Q: The target is the quinol monooxygenase YgiN from Actinomycetes, or possibly one domain of it: MRPVTVVLLLRARPGSEDRLRTALEGMIEPSLDEPGCLAYQPYVDPNRPDRMAVYEEWRDEEALREHWRTPYFRHVAAVLPGILAEPMVLRRLVPADEGG

The starting design is an 84-residue minibinder: MPTVTVEAVALFARRGRPRVLLFPAEGPPLTIEEAVERIREHFRRYADYERSALPFPVEVPAGRLREVQRRFVEVLEEVAEEAR

A model of the two together, with the target as the first chain:
Amino acid sequence: MRPVTVVLLLRARPGSEDRLRTALEGMIEPSLDEPGCLAYQPYVDPNRPDRMAVYEEWRDEEALREHWRTPYFRHVAAVLPGILAEPMVLRRLVPADEGG
Amino acid sequence: MPTVTVEAVALFARRGRPRVLLFPAEGPPLTIEEAVERIREHFRRYADYERSALPFPVEVPAGRLREVQRRFVEVLEEVAEEAR
Repeated sequence: MRPVTVVLLLRARPGSEDRLRTALEGMIEPSLDEPGCLAYQPYVDPNRPDRMAVYEEWRDEEALREHWRTPYFRHVAAVLPGILAEPMVLRRLVPADEGG
Repeated sequence: MPTVTVEAVALFARRGRPRVLLFPAEGPPLTIEEAVERIREHFRRYADYERSALPFPVEVPAGRLREVQRRFVEVLEEVAEEAR
């Protein structure tokens, strides 16, 4: 019963910017279809078109682990190393006051 | 007065809720005033994007993190309202 917030920061290799955007945007619908998904929102930086962020909220930690087991997530995770210029940065947050 | 450097990730949405997330960071930080101006300039310029982000380092008094986070969200809300 503790929501989990995840923020990803990603940087594409030169020439792979559209591949990155397509991969992350393609996860919107299947992620929102998961019962435990509260938000899945990719963001661009127009000044730095090789960079993206993704904001995610999951009902609890088990919901996030279920997300990682899906075939569509595993497909994207397998192709990202060929797209990314560097390992992505992943930050996880759990609200200090639970209610949140 | 002690300060900390955080990376602020400002998340702008044309429709929906703006967010600012703070993470521990290093590097040469902006002041809060510089950060406010950076947020305004960037998101006004790119207000037509449905969802856009700006990460930046900023120096914040240690006891004021939530206050500064709220201030940055207010700036994002101002820009979003202007864009409507």

Where do they meet?

A: The site is a stretch of the target's β-sheet and an adjoining loop. Binder strands 1 and 2 lay Val9, Leu11, Leu21 and Phe23 over target Val7, Leu9, Tyr43, Tyr55, Arg91 and Leu93. In strand 3, binder Arg51 and Ala53 form backbone hydrogen bonds with target Val44, while binder Tyr46 and Tyr49 gather around target Pro46. Every structure and every effect on binding described here is computed rather than measured.

Q: What happens when the binder carries R19H+S52P?

A: Binder Arg19, in strand 2, hydrogen-bonds to target Gln41 and Tyr55, and binder Ser52, in strand 3, rests against target Val44 and Pro46. The variant ranks far worse than the starting design, which remains the incumbent, the best design so far. No reliable bound arrangement emerges. Proline may distort the strand that pairs with target Val44, though the two mutations are not separated here.

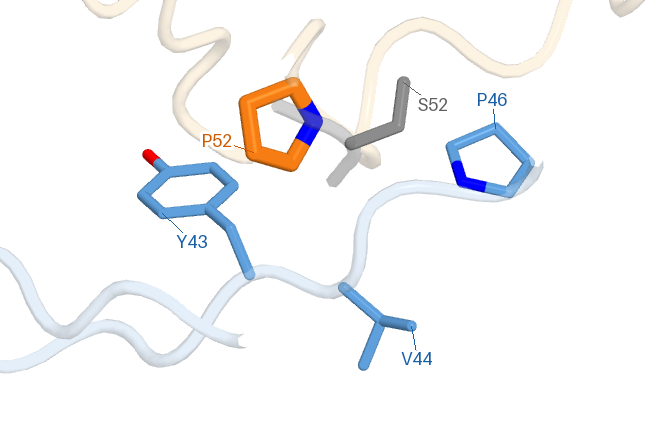
S52P is shown near target Tyr43, Val44 and Pro46, with the old side chain gray, the new one orange and target residues blue. Throughout, dashed lines are the polar contacts of just the one model drawn; the text goes by what most predictions agree on, which may be fewer bonds.

Q: What about L54R?

A: Binder Leu54, in strand 3, has no lasting contact with the target. The mutation is predicted to weaken binding greatly and is dropped. The arginine makes a backbone hydrogen bond with target Asp45 but lies near the like-charged target Arg48. Contacts shift elsewhere too: binder Glu7 gains a salt bridge to target Arg91, while binder Tyr49 leaves target Val44 and Pro46, and binder Arg51 leaves target Tyr43. Accommodating the broad guanidinium group beside another arginine may cost this packing.

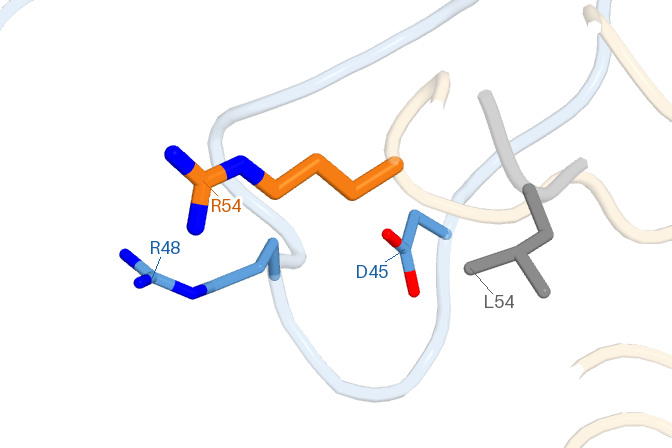
L54R is shown with target Asp45 and Arg48, the old binder laid onto the new pose.

Q: How does F12Y+R19H fare?

A: Binder Phe12, in strand 1, grazes target Tyr43, and binder Arg19 lies against target Tyr55 while bonding to it and to Gln41. This pair is predicted to strengthen binding and becomes the incumbent. The new tyrosine still only grazes target Tyr43, and the histidine keeps the packing on target Tyr55 without either hydrogen bond. Those bonds therefore look dispensable, but the contacts do not explain the gain or assign it to either mutation.

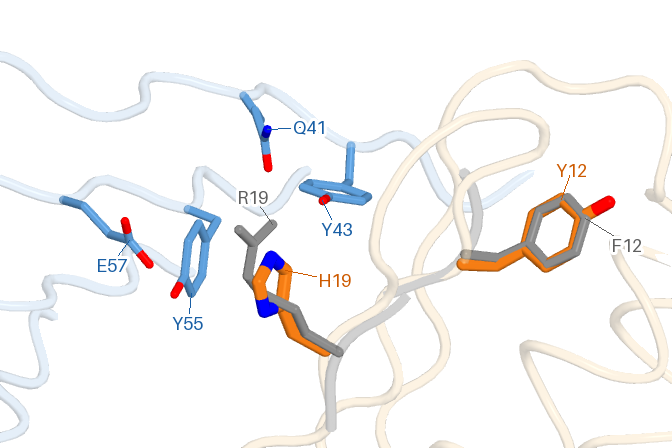
F12Y+R19H is shown with target Gln41, Tyr43, Tyr55 and Glu57.

Q: And T5I?

A: Binder Thr5 sits in strand 1 without a steady target partner. The variant ranks about level with the incumbent and is not kept. Isoleucine finds no partner either, although binder Arg51 gains a hydrogen bond to the backbone of target Pro42. Both threonine and isoleucine are β-branched and suit a strand, which may be why little changes.

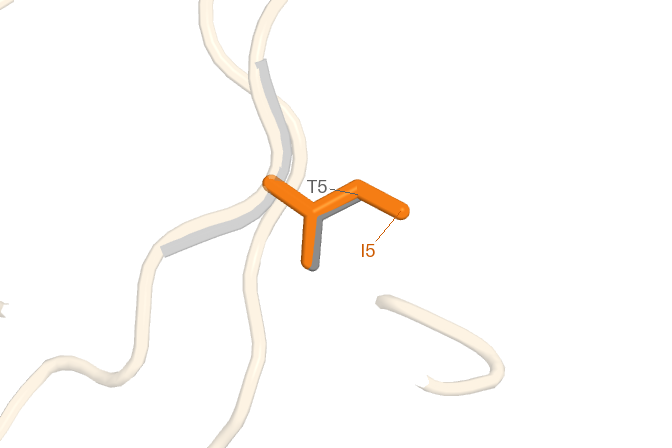
T5I is shown with no target residue close enough to draw.

Q: What does L21H+R66V do?

A: Binder Leu21, in strand 2, nestles among target Val7, Tyr55 and Leu93, and binder Arg66, in helix 2, forms a salt bridge with target Glu98. Changing both is predicted to be severely damaging, so the incumbent stands. Histidine reaches the same three residues, valine loses the salt bridge, and binder Phe23 picks up target Leu9 and Val89. Burying a polar ring in a hydrophobic patch is a plausible cost, though the lost charge pair may also contribute.

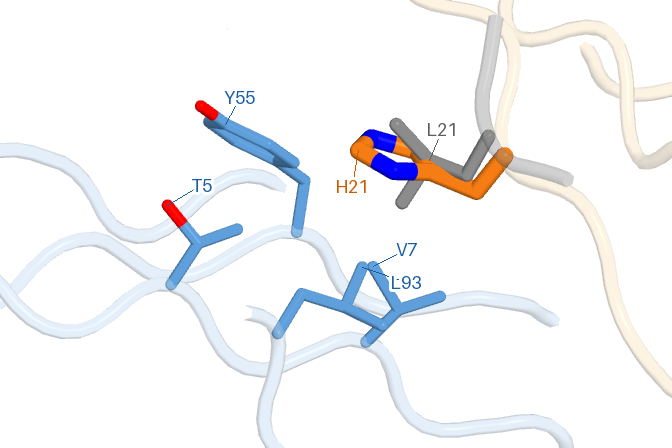
L21H is shown among target Thr5, Val7, Tyr55 and Leu93.

Q: How about Y12L+R45K?

A: Binder Tyr12 brushes target Tyr43, while binder Arg45, in helix 1, holds no steady target contact. The variant ranks worse and is set aside. Leucine brushes the same residue, and lysine stays unengaged. Binder Ser52 loses its packing on target Val44, while binder Arg51 gains contact with target Pro42. An aromatic ring at binder position 12 may help support the binding face, but an effect of R45K cannot be excluded.

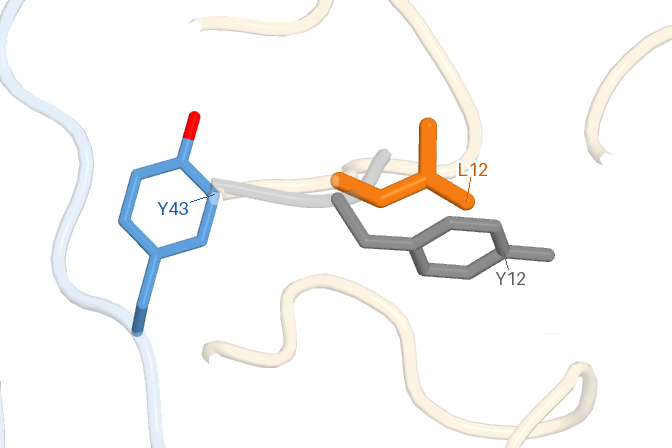
Y12L is shown beside target Tyr43.

Q: What is predicted for I39M?

A: Binder Ile39 lies in helix 1 and makes no consistent contact with the target. The mutation is predicted to be advantageous, and it joins F12Y+R19H in the incumbent. Methionine makes no such contact either, so the interface offers no direct explanation. Its flexible side chain might settle better within the binder's own fold.

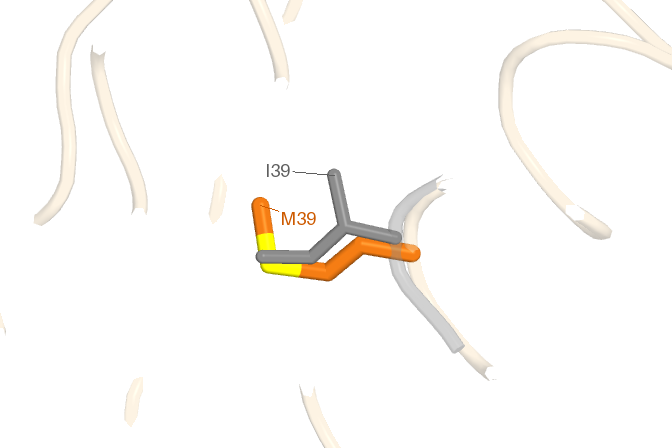
I39M is shown with no target residue within drawing range.

Q: And P2E?

A: Binder Pro2 is in a loop at the amino terminus, with no regular target partner. Predicted binding is essentially unchanged, and the incumbent keeps its proline. Glutamate also goes unpartnered, so the added charge probably has little to act on.

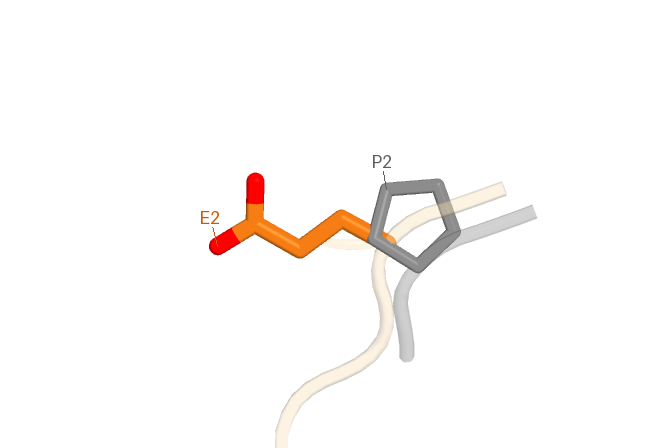
P2E is shown with no target residue near enough to include.

Q: What comes of F23Y+Y46H?

A: Binder Phe23, in strand 2, covers target Val7, Arg91 and Leu93. Binder Tyr46, in helix 1, lies against target Pro46 and Asn47 and hydrogen-bonds to the latter. Together the mutations are predicted to weaken binding, and neither is kept. The new tyrosine retains only target Arg91, and the histidine only target Pro46. An added hydroxyl may draw the first ring off its hydrophobic partners, while the shorter histidine may fail to reach target Asn47. Either loss could matter.

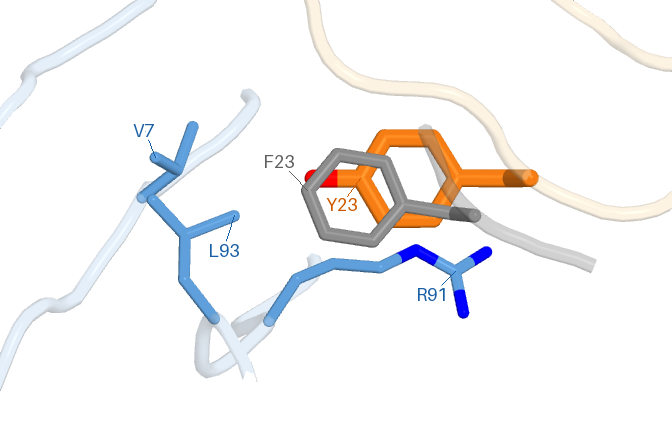
F23Y is shown with target Val7, Arg91 and Leu93.

Q: Where does P55V rank?

A: Binder Pro55, in strand 3, has only a glancing contact with target Asp45. The variant ranks better, so P55V is carried forward. Valine just skims target Leu9, which seems too little to explain the gain. A likelier reason is the backbone: valine favors an extended strand and restores the amide hydrogen that proline lacks, perhaps steadying the segment that pairs with the target.

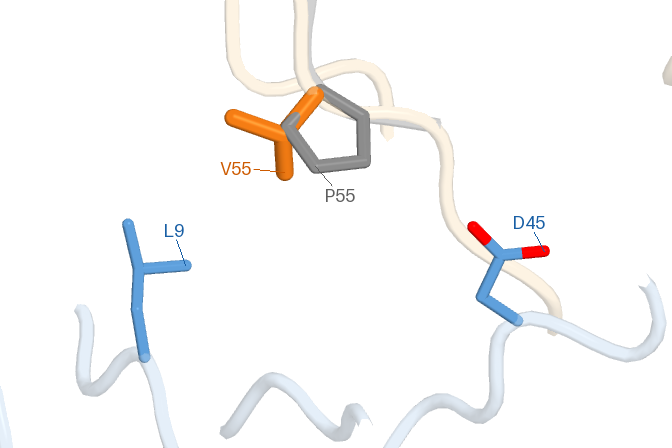
P55V is shown with target Leu9 and Asp45.

Q: What about E26D+Q69R?

A: Binder Glu26 is in a loop with no stable target contact, and binder Gln69, in helix 2, just reaches target Gly100. The pair is predicted to be tolerated, with no clear gain, and is not adopted. Aspartate remains unengaged, and arginine only brushes target Glu98. Opposite charges meeting so loosely near the end of the target chain probably contribute little.

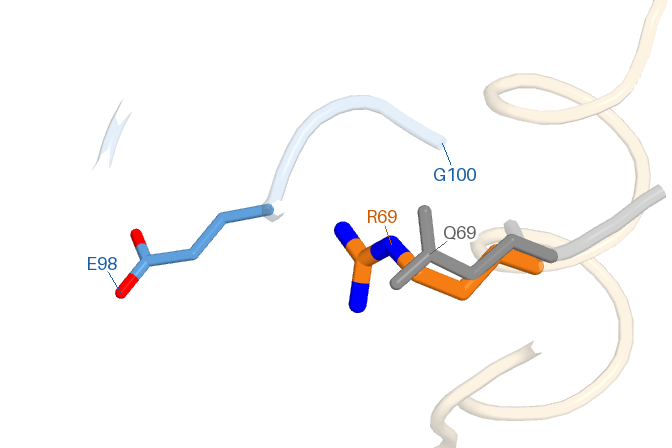
Q69R is shown with target Glu98 and Gly100.

Q: How does L21M compare?

A: Binder Leu21 occupies the patch formed by target Val7, Tyr55 and Leu93. The variant ranks about the same, and leucine stays. Methionine touches all three residues, as histidine does in the much poorer L21H+R66V. The comparison suggests that hydrophobic character matters more here than exact shape, and that merely touching the same neighbors is not enough.

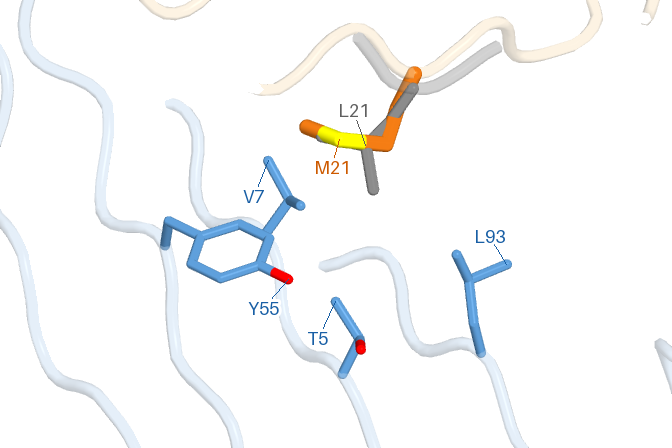
L21M is shown among target Thr5, Val7, Tyr55 and Leu93.

Q: What happens with L11I+R51L?

A: Binder Leu11, in strand 1, presses against target Tyr43 and Tyr55, and binder Arg51, in strand 3, lies along target Gln41 and Tyr43. Binding is predicted to weaken sharply, and the variant is discarded. It cannot be placed on the target with confidence, so its contacts are unknown. Both mutations alter neighbors of target Tyr43, one by moving a branch point and one by removing length and charge. Packing around that ring may suffer from either or both.

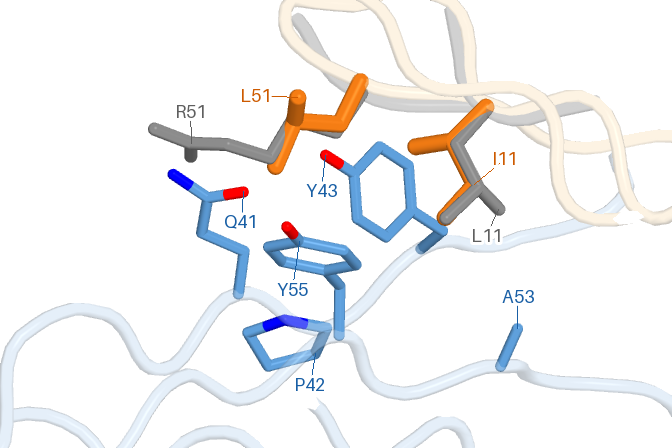
L11I+R51L is shown with target Gln41, Pro42, Tyr43, Ala53 and Tyr55, the variant laid onto the earlier design's pose.

Q: And Y49E?

A: Binder Tyr49, in a loop, leans on target Val44 and Pro46. The mutation is predicted to be tolerated, though it does not displace the incumbent. Glutamate makes only faint contact with target Arg21 and Val44. The ring's packing thus appears expendable, or the nearby positive charge compensates. This also suggests that the lost Tyr49 contacts do not by themselves explain the L54R result.

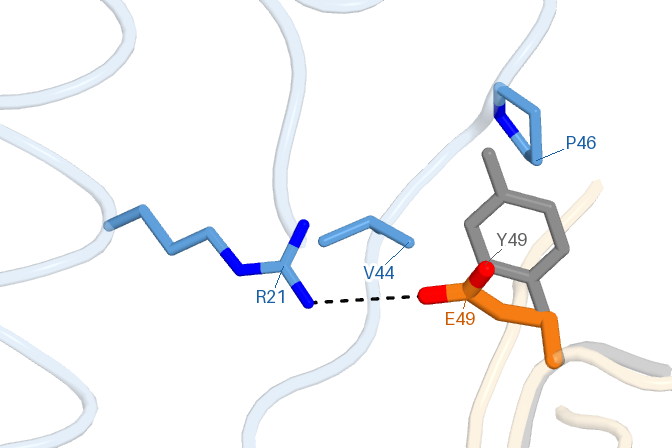
Y49E is shown with target Arg21, Val44 and Pro46.

Q: What does the reversion H19R do?

A: Binder His19 rests on target Tyr55. Restoring arginine leaves the ranking about where it is, so histidine remains. Arginine packs against and hydrogen-bonds to target Tyr55 and forms a salt bridge with target Glu57, while binder Leu21 loses target Leu93. The polar gains may be offset by that loss or by the cost of shedding water. The tie hints that F12Y supplies the benefit of F12Y+R19H, although the binder now differs elsewhere too.

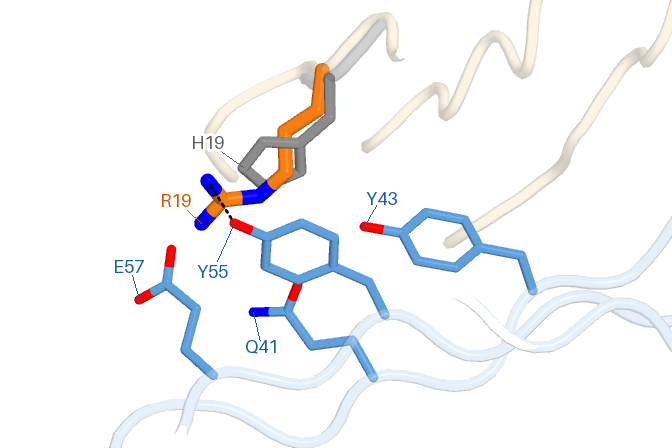
H19R is shown with target Gln41, Tyr43, Tyr55 and Glu57.

Q: How does L54K fare?

A: In the incumbent, binder Leu54 lightly touches target Asp45. Binding is predicted to be much the same, and the mutation is not retained. Lysine makes the same light contact. Positive charge alone is therefore unlikely to explain the L54R result, which may reflect arginine's shape or the earlier design that carries it.

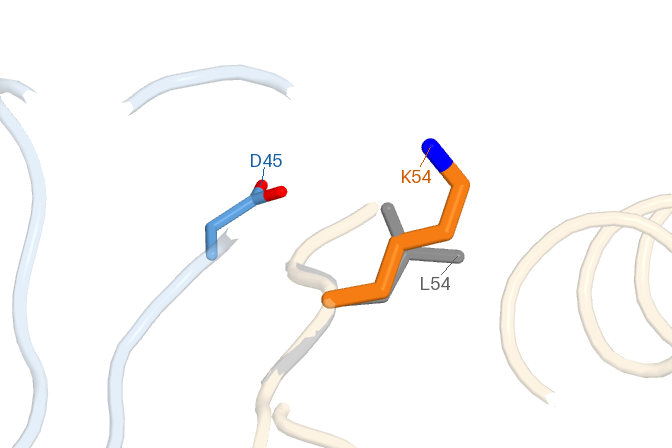
L54K is shown beside target Asp45.

Q: And L54K+R66K?

A: Binder Leu54 skims target Asp45, and binder Arg66 now only grazes target Asp97. The variant ranks on a par with the incumbent, which is retained. Binder Lys54 keeps its marginal contact, and binder Lys66 has no steady one. A direct contact from position 66 seems unnecessary, which points toward L21H as the main cost in L21H+R66V. However, lysine preserves the charge and suits a helix better than valine, so doubt remains.

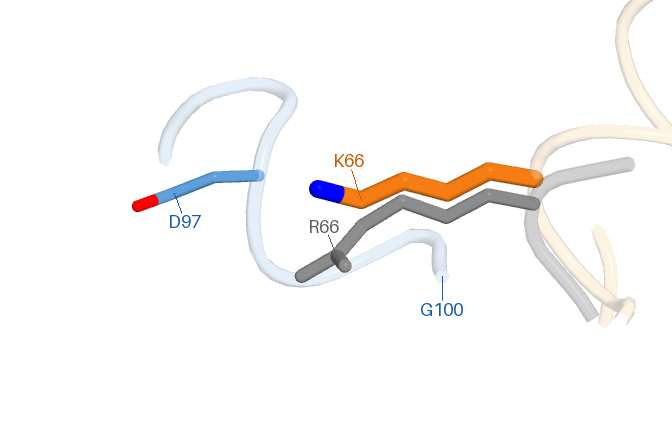
R66K is shown with target Asp97 and Gly100.

Q: Which design is best overall?

A: The one carrying F12Y+R19H+I39M+P55V, which ranks far better than the start and has a confidently predicted interface. Its sequence is: MPTVTVEAVALYARRGRPHVLLFPAEGPPLTIEEAVERMREHFRRYADYERSALVFPVEVPAGRLREVQRRFVEVLEEVAEEAR

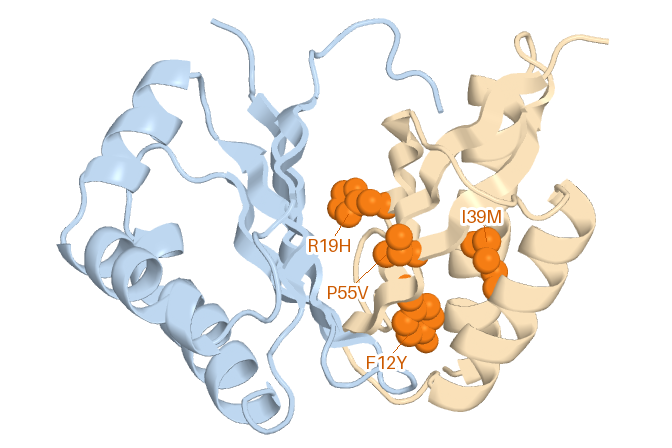
The whole final complex is shown with the target pale blue, the binder pale orange and the side chains that differ from the start as orange spheres.

Q: What does this target want from a binder?

A: The predictions favor a hydrophobic sheet face: binder Val9 on target Leu9, binder Leu11 on target Tyr43 and Tyr55, and binder Leu21 and Phe23 around target Val7 and Leu93. Methionine also serves at binder position 21, and either histidine or arginine at 19 can cover target Tyr55.

Alongside that face, they favor a regular strand 3, with binder Ala53 bonded to the backbone of target Val44 and the long binder Arg51 lying over target Gln41 and Tyr43. Binder Tyr46 supplies both packing and a hydrogen bond at the target's Pro46 and Asn47 loop. Binder Met39, Val55 and probably Tyr12 are favored despite little or no direct contact.

In the binder, the predictions argue against arginine at 54 and proline in strand 3. On the less certain evidence of paired mutations, they also discourage more polar rings at 21 and 23, leucine at 12, histidine at 46, and disturbing Leu11 and Arg51 together.